A binder at this site on HPr, a phosphocarrier protein from Bacillaceae, has to cover a hydrophobic patch of alanine, isoleucine and methionine while accommodating the charged side chains and exposed backbone around it. Burying the patch is favorable, but any polar group that loses its water along the way needs a new partner.

Target sequence: MMEQEITVTIKDGLHARPAADLVKKLGTVSSAVQLYSGQKEYNPKSIISLMSGTIKEGETIRVVVTGSDEEETMAWLNDFFAGKTL

Starting nanobody: QVQLVQSGGGLVQAGGSLRLSCAASVRLNNDIIVGWYRQAPGKQRELVADIGNDRRIKYADSGKGRFTISRDNAKNTVYLQMNRLKPEDTAVYYCHALSVLNVGDEAWGQGTQVTVSS

Here is the predicted structure of the unmutated complex.
């Protein structure tokens, strides 16, 4: 299990376009992933879950990754939330 | 597969108005998130506005108060009304549709140029 706080620097936050990219990517990894914005929990493998709230630009989120590819997955998530994979 | 066909756009003087239209090949319903994006030369494509699956509307700061997104589900069409246009609004505008049931059906319109002269 890996756990990190990541600051979201995606312009305009995690709106529909980057949310789709995130769901598509995480469909290819074996690790379980959970995102936390304060008390709100998101399943980033579900577009409905991601769109149930608003993850804003500049917000710090807690990211938990558990699985055989957790290191690669966490590294990609850091790049993604930095806006580098878009 | 969702297809999006855009119309509208063109050259307009600063202070003018334009309405962009985007017709979808499938029924627009609450399972389809729709939006408008734009890309100026040398810049990344950025959000202008979207209508979420919960019907919440989000506007980017650049067009807030001047731009209005709407959808007409009977016509399978999404609109962007742009008022008080500024030269910095010059860009290619793209409509976007995302199915919350199948993200693989994500679609983009072909793009339309909006040019605002001073």
């Amino acid at each position: 299990m890996m756990e990190q706080e990541i600051t979201v620097t995606i312009k305009d936050g995690l709106h529909a376009r980057p949310a789709a990219d995130l769901v598509k990517k995480l469909g290819t990894v074996s690790s379980a992933v959970q995102l936390y914005s304060g008390q709100k929990e998101y399943n980033p493998k579900s577009i409905i879950s991601l769109m149930s709230g608003t993850i804003k630009e500049g917000e710090t989120i807690r990211v938990v990754v558990t699985g055989s590819d957790e290191e690669e997955t966490m590294a990609w998530l850091n790049d993604f939330f930095a806006g580098k994979t878009l | 597969q969702v297809q999006l066909v855009q119309s509208g756009g063109g050259l307009v003087q600063a202070g003018g108005s334009l309405r962009l239209s985007c017709a979808a090949s499938v029924r627009l319903n609450n399972d389809i998130i729709v939006g408008w994006y734009r890309q100026a030369p040398g810049k990344q494509r950025e959000l202008v506005a979207d209508i979420g699956n919960d019907r919440r509307i989000k506007y980017a700061d650049s067009g807030k108060g001047r731009f209005t997104i709407s959808r007409d589900n009977a016509k399978n069409t999404v609109y962007l009304q742009m008022n008080r246009l500024k030269p910095e609004d010059t860009a290619v505008y793209y409509c976007h549709a995302l199915s919350v049931l199948n993200v693989g059906d994500e679609a983009w319109g072909q793009g339309t140029q909006v040019t605002v002269s001073s």

All structures and outcomes here are computed rather than measured, each effect reflecting how a predictive model rates the interface. Numbering is sequential along each chain and follows no antibody scheme.

At the start, the binder's Ile33 in CDR1 and Leu98, Val100 and Val103 in CDR3 cover target Ala16, Ala20, Val23, Ile47, Ile48 and Met51. Binder Tyr37, His96 and Trp108 surround target Arg17. Each candidate is made from and compared with the reference, the best design so far.

V103L/E106G scores below the starting design. In CDR3, Val103 fits against target Val23, Lys24 and Ile47, while Glu106 forms a salt bridge with Lys24 despite lying near the target's acidic Asp21. The candidate has no reliable pose, so crowding by leucine and loss of the ion pair are only possible explanations.

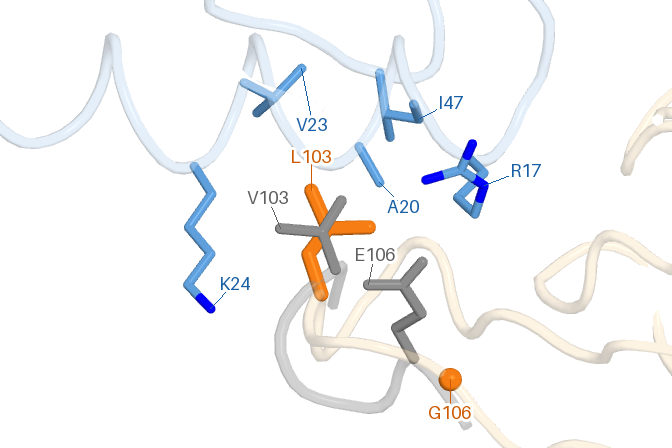
V103L/E106G beside target Arg17, Val23, Lys24 and Ile47, with old side chains gray, new ones orange and target residues blue. The close-ups each come from a single predicted structure, whose polar contacts are dashed; the text goes by what most predictions agree on, which may be fewer bonds.

With R56N/V103S, predicted binding is reduced. Arg56 in CDR2 only grazes target Thr54, which makes the polar serine at the hydrophobic Val103 contact the likelier cause. The substitutions are not separated, however, and the new placement is uncertain.

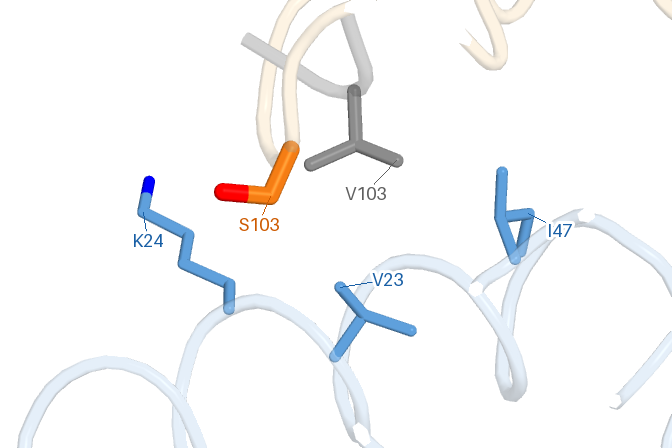
V103S with target Val23, Lys24 and Ile47.

G52L leaves predicted binding about unchanged and is not kept. Neither residue at this CDR2 position touches the target consistently. Nearby, binder Asp50 and Arg56 gain hydrogen bonds to the backbone of target Ala16 and Met51, respectively, without a net benefit.

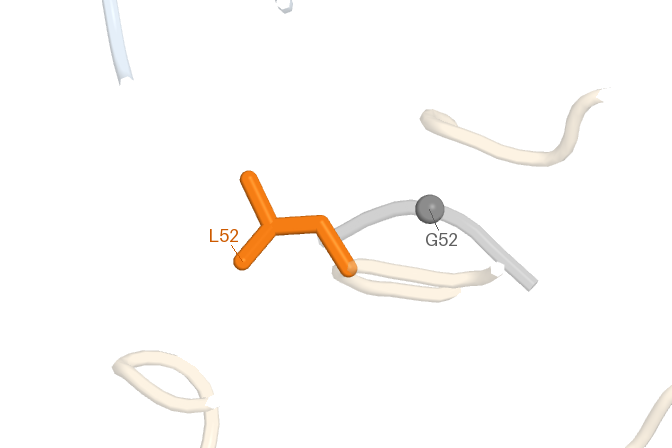
G52L, with no target residue close enough to draw.

V103E/E106M underperforms badly in silico. It puts a charge at the valine's largely nonpolar contact and removes the carboxylate paired with target Lys24. No dependable pose emerges, but moving the acid along CDR3 apparently fails to replace the original arrangement.

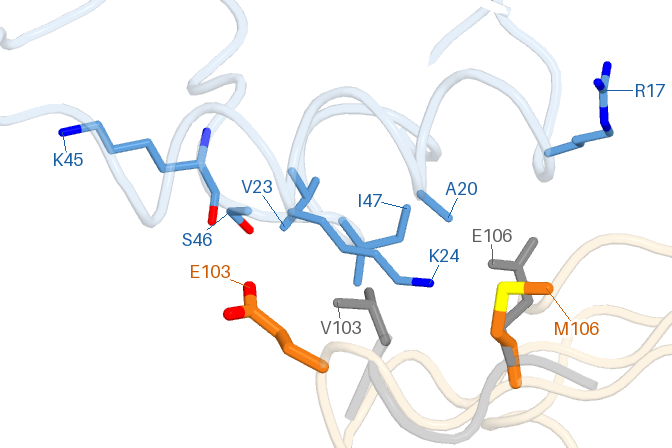
V103E/E106M laid onto the earlier design's pose, near target Arg17, Val23, Lys24 and Ile47.

I33F/R56E is predicted to destabilize the complex greatly. Ile33 rests on target Ala16 and Met51, where a phenyl ring may not fit, and the second substitution reverses a charge near target Thr54. Either could contribute, and the model cannot place this binder with confidence.

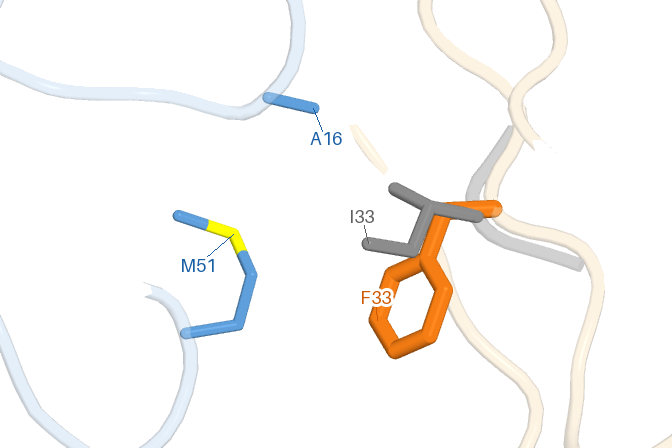
I33F laid onto the earlier design's pose, with target Ala16 and Met51.

For D54Y/K58S, both in CDR2, the modelled interface deteriorates sharply. In the reference, Asp54 brushes target Met51, while Lys58 lies against target Asp12 and hydrogen bonds to its backbone. Serine may be too short to do this, or tyrosine too bulky for its position; the uncertain pose cannot settle which.

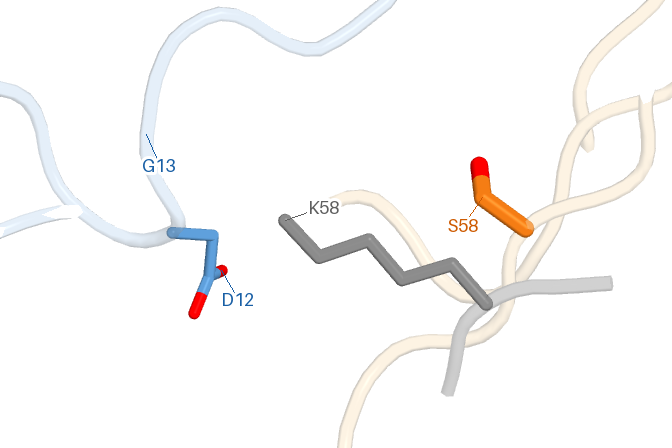
K58S beside target Asp12 and Gly13.

G52L/G104D scores above the starting design and becomes the reference. Leu52 now lightly touches target Ile48, and the backbone hydrogen bonds from binder Asp50 and Arg56 appear again. Since G52L alone is neutral, the gain seems to need Asp104, by itself or together with leucine. This CDR3 residue, like the glycine before it, only skims target Lys24, though its negative charge may add attraction.

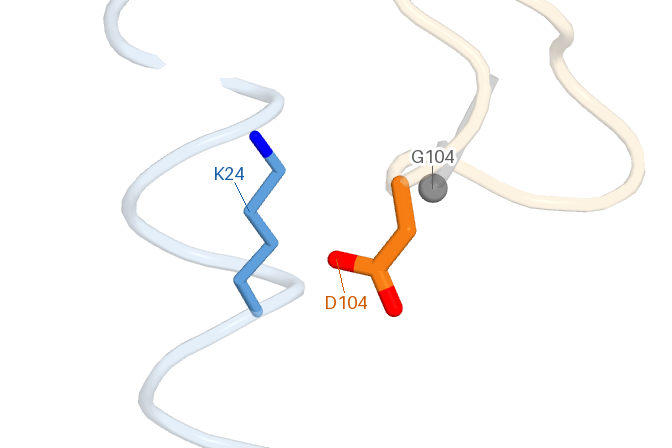
G104D next to target Lys24.

Adding V34M improves predicted binding, and the substitution is carried forward. Neither side chain at this CDR1 position makes lasting contact with the target. Elsewhere, binder His96 settles against target Arg17, and the salt bridge to target Lys24 passes from Glu106 to Asp104. Methionine may act indirectly, through packing within the nanobody.

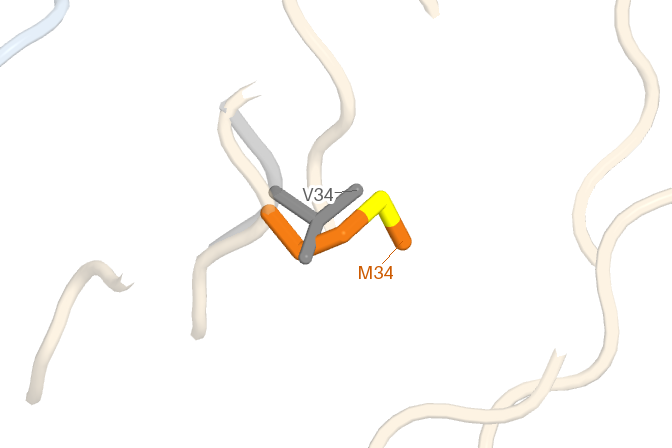
V34M, with no target residue within drawing range.

R55G/S99P outperforms the reference in silico and replaces it. Neither position engages the target steadily, before or after. Binder Tyr37 and Lys58 gain hydrogen bonds to the backbone of target Arg17 and Gly53, respectively, and Leu52 meets target Met51, while some other packing on Ala16 and Met51 is lost. Glycine may ease a turn in CDR2 and proline may stiffen CDR3, but neither can be credited alone.

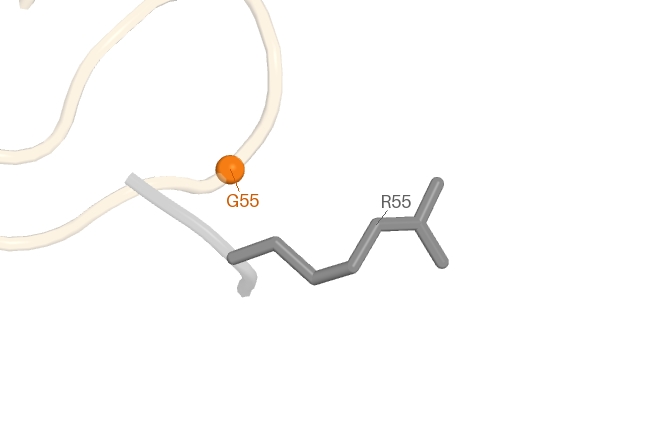
R55G, with the old binder laid onto the new pose and no target residue near enough to show.

L98F/E106I scores far below this reference. Phenylalanine touches the same target residues as Leu98: Ala16, Ala20 and Ile47. Ile106 lies against target Arg17 but cannot form the salt bridge to Lys24, which Glu106 again makes in the reference. The lost charge pair or a poorer fit of the ring could explain the drop, which comes despite added contacts elsewhere.

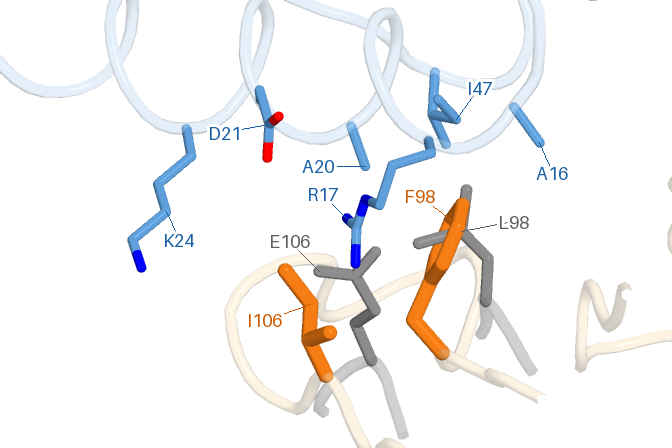
L98F/E106I among target Ala16, Arg17, Ala20, Asp21, Lys24 and Ile47.

Predicted binding is greatly reduced by I33R/H96S. The reference has Ile33 against target Met51 and His96 against target Arg17, whereas the candidate has no trustworthy pose. A charge on the hydrophobic patch and the loss of a ring beside the arginine are both plausible costs.

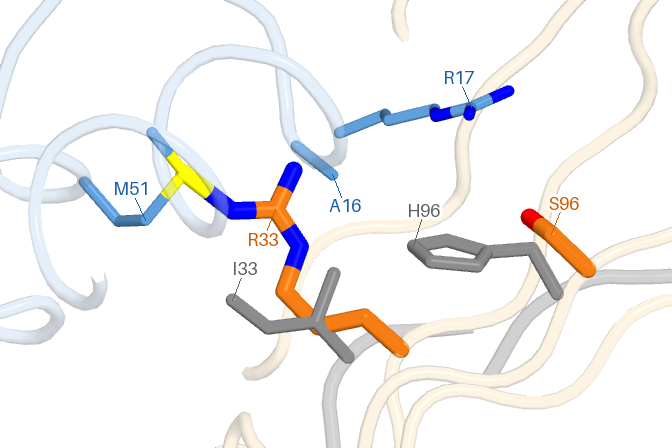
I33R/H96S with target Ala16, Arg17 and Met51.

L52F/D104N scores about level with the reference, which stays. Phe52 keeps leucine's contact with target Met51, Asn104 remains at the fringe of target Lys24, and binder Lys58 loses its bond to target Gly53. Unless the substitutions offset each other, a negative charge at 104 is dispensable here, which weakens a purely electrostatic reading of G104D.

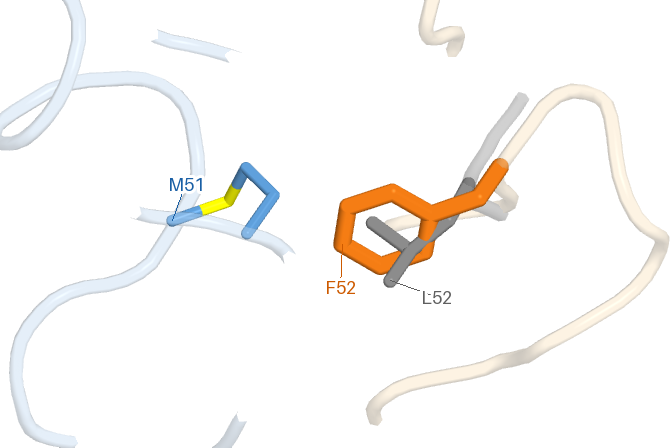
L52F against target Met51.

D54E/K58I makes little difference to predicted binding and is not retained. Lys58's hydrogen bonds to target Gly53 and Thr54 disappear, and both new side chains merely graze target Met51. Binder Arg56 picks up a bond to Thr54, perhaps compensating, while binder Asp61 approaches the like charge of target Asp12.

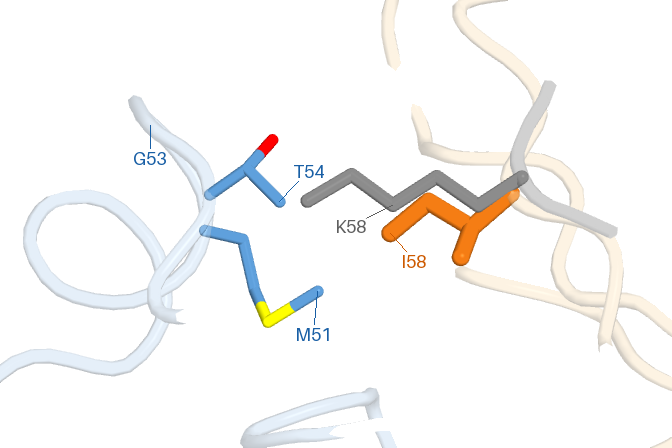
K58I near target Met51, Gly53 and Thr54.

With D50Y/L98Y, the modelled interface deteriorates severely. Asp50 hydrogen bonds to the backbone of target Ala16, and Leu98 covers that same alanine along with Ala20 and Ile47. Tyrosines may overcrowd this closely fitted spot, although the candidate's pose is too uncertain to show it.

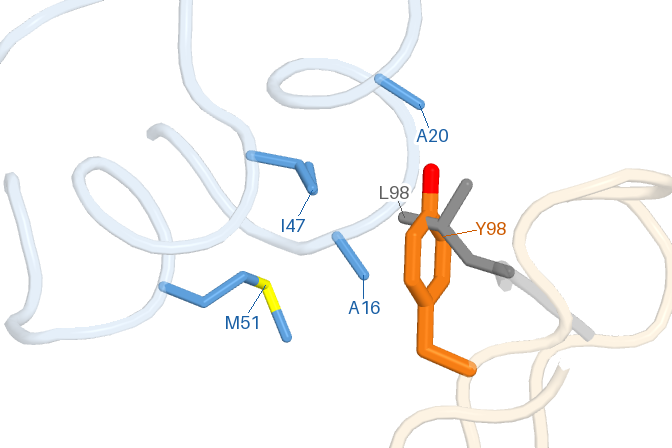
L98Y with target Ala16, Ala20, Ile47 and Met51.

L52W/K58H underperforms the reference by a wide margin in silico. Trp52 still lies on target Met51, while His58 loses lysine's hydrogen bonds and scarcely reaches target Thr54. Losing those bonds is tolerated in D54E/K58I, so tryptophan's bulk or histidine's fit may matter more. The contacts alone do not explain so large a drop.

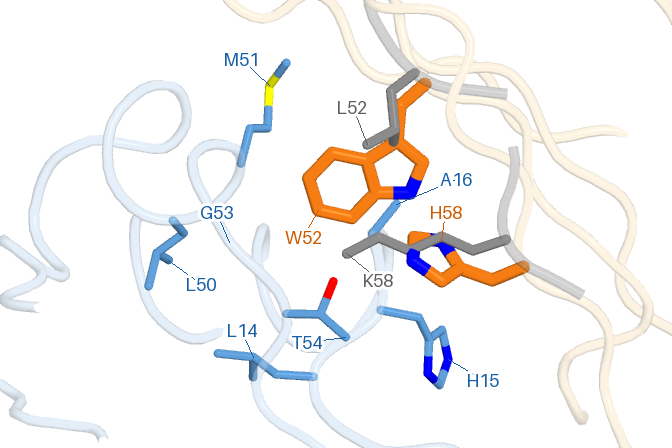
L52W/K58H near target His15, Ala16, Met51, Gly53 and Thr54.

D50G is predicted to destabilize the complex strongly. It removes the side chain that bonds to the backbone of target Ala16, and the binder no longer docks convincingly. Ala16 begins a helix, where an exposed amide suits a carboxylate, so Asp50 probably serves as a polar anchor. Glycine could also loosen CDR2.

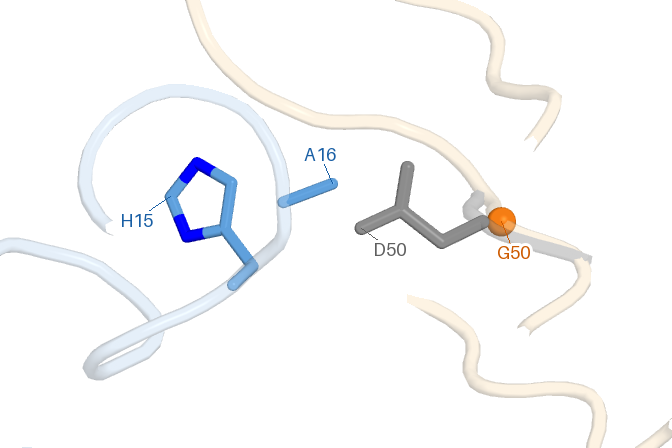
D50G laid onto the earlier design's pose, beside target His15 and Ala16.

The best design overall carries V34M/G52L/R55G/S99P/G104D. It scores far above the start, and its interface is confidently predicted.

Final sequence: QVQLVQSGGGLVQAGGSLRLSCAASVRLNNDIIMGWYRQAPGKQRELVADILNDGRIKYADSGKGRFTISRDNAKNTVYLQMNRLKPEDTAVYYCHALPVLNVDDEAWGQGTQVTVSS

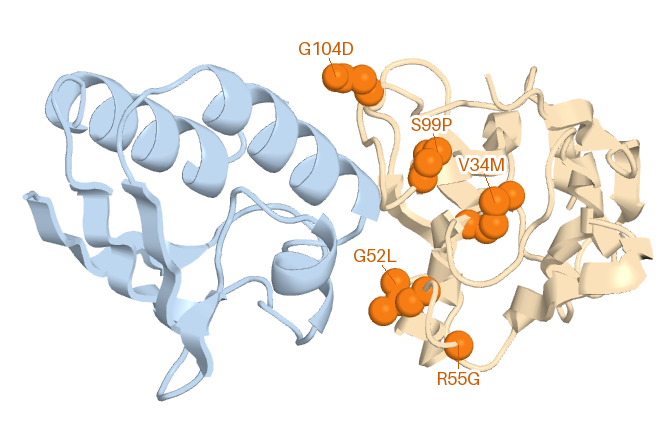
The final complex, with the target pale blue, the binder pale orange and side chains that differ from the start as orange spheres.

The predictions favor a binder that covers the target's hydrophobic patch with modest aliphatic side chains: Ile33 on Met51, Leu98 on Ala16, Ala20 and Ile47, Val100 on Ile47 and Ile48, and Val103 on Val23, Lys24 and Ile47. Around these, they favor keeping Asp50 at the backbone of target Ala16, the contact best supported by a single substitution. The preferred model also has the rings of Tyr37, His96 and Trp108 around target Arg17, Arg56 bonded to the backbone of target Met51, and Glu106 paired with target Lys24.

The computed gains come from positions at the edge of this surface or away from it, leaving its central side chains intact. Binder position 52 accepts leucine or phenylalanine, 104 aspartate or asparagine, and 58 lysine or isoleucine, at least in the pairings tried. The predictions argue against removing Asp50 and, on the weaker evidence of paired substitutions, against aromatics at 33, 50 or 98, tryptophan at 52, polar or charged residues at 33 or 103, and giving up His96 or Glu106.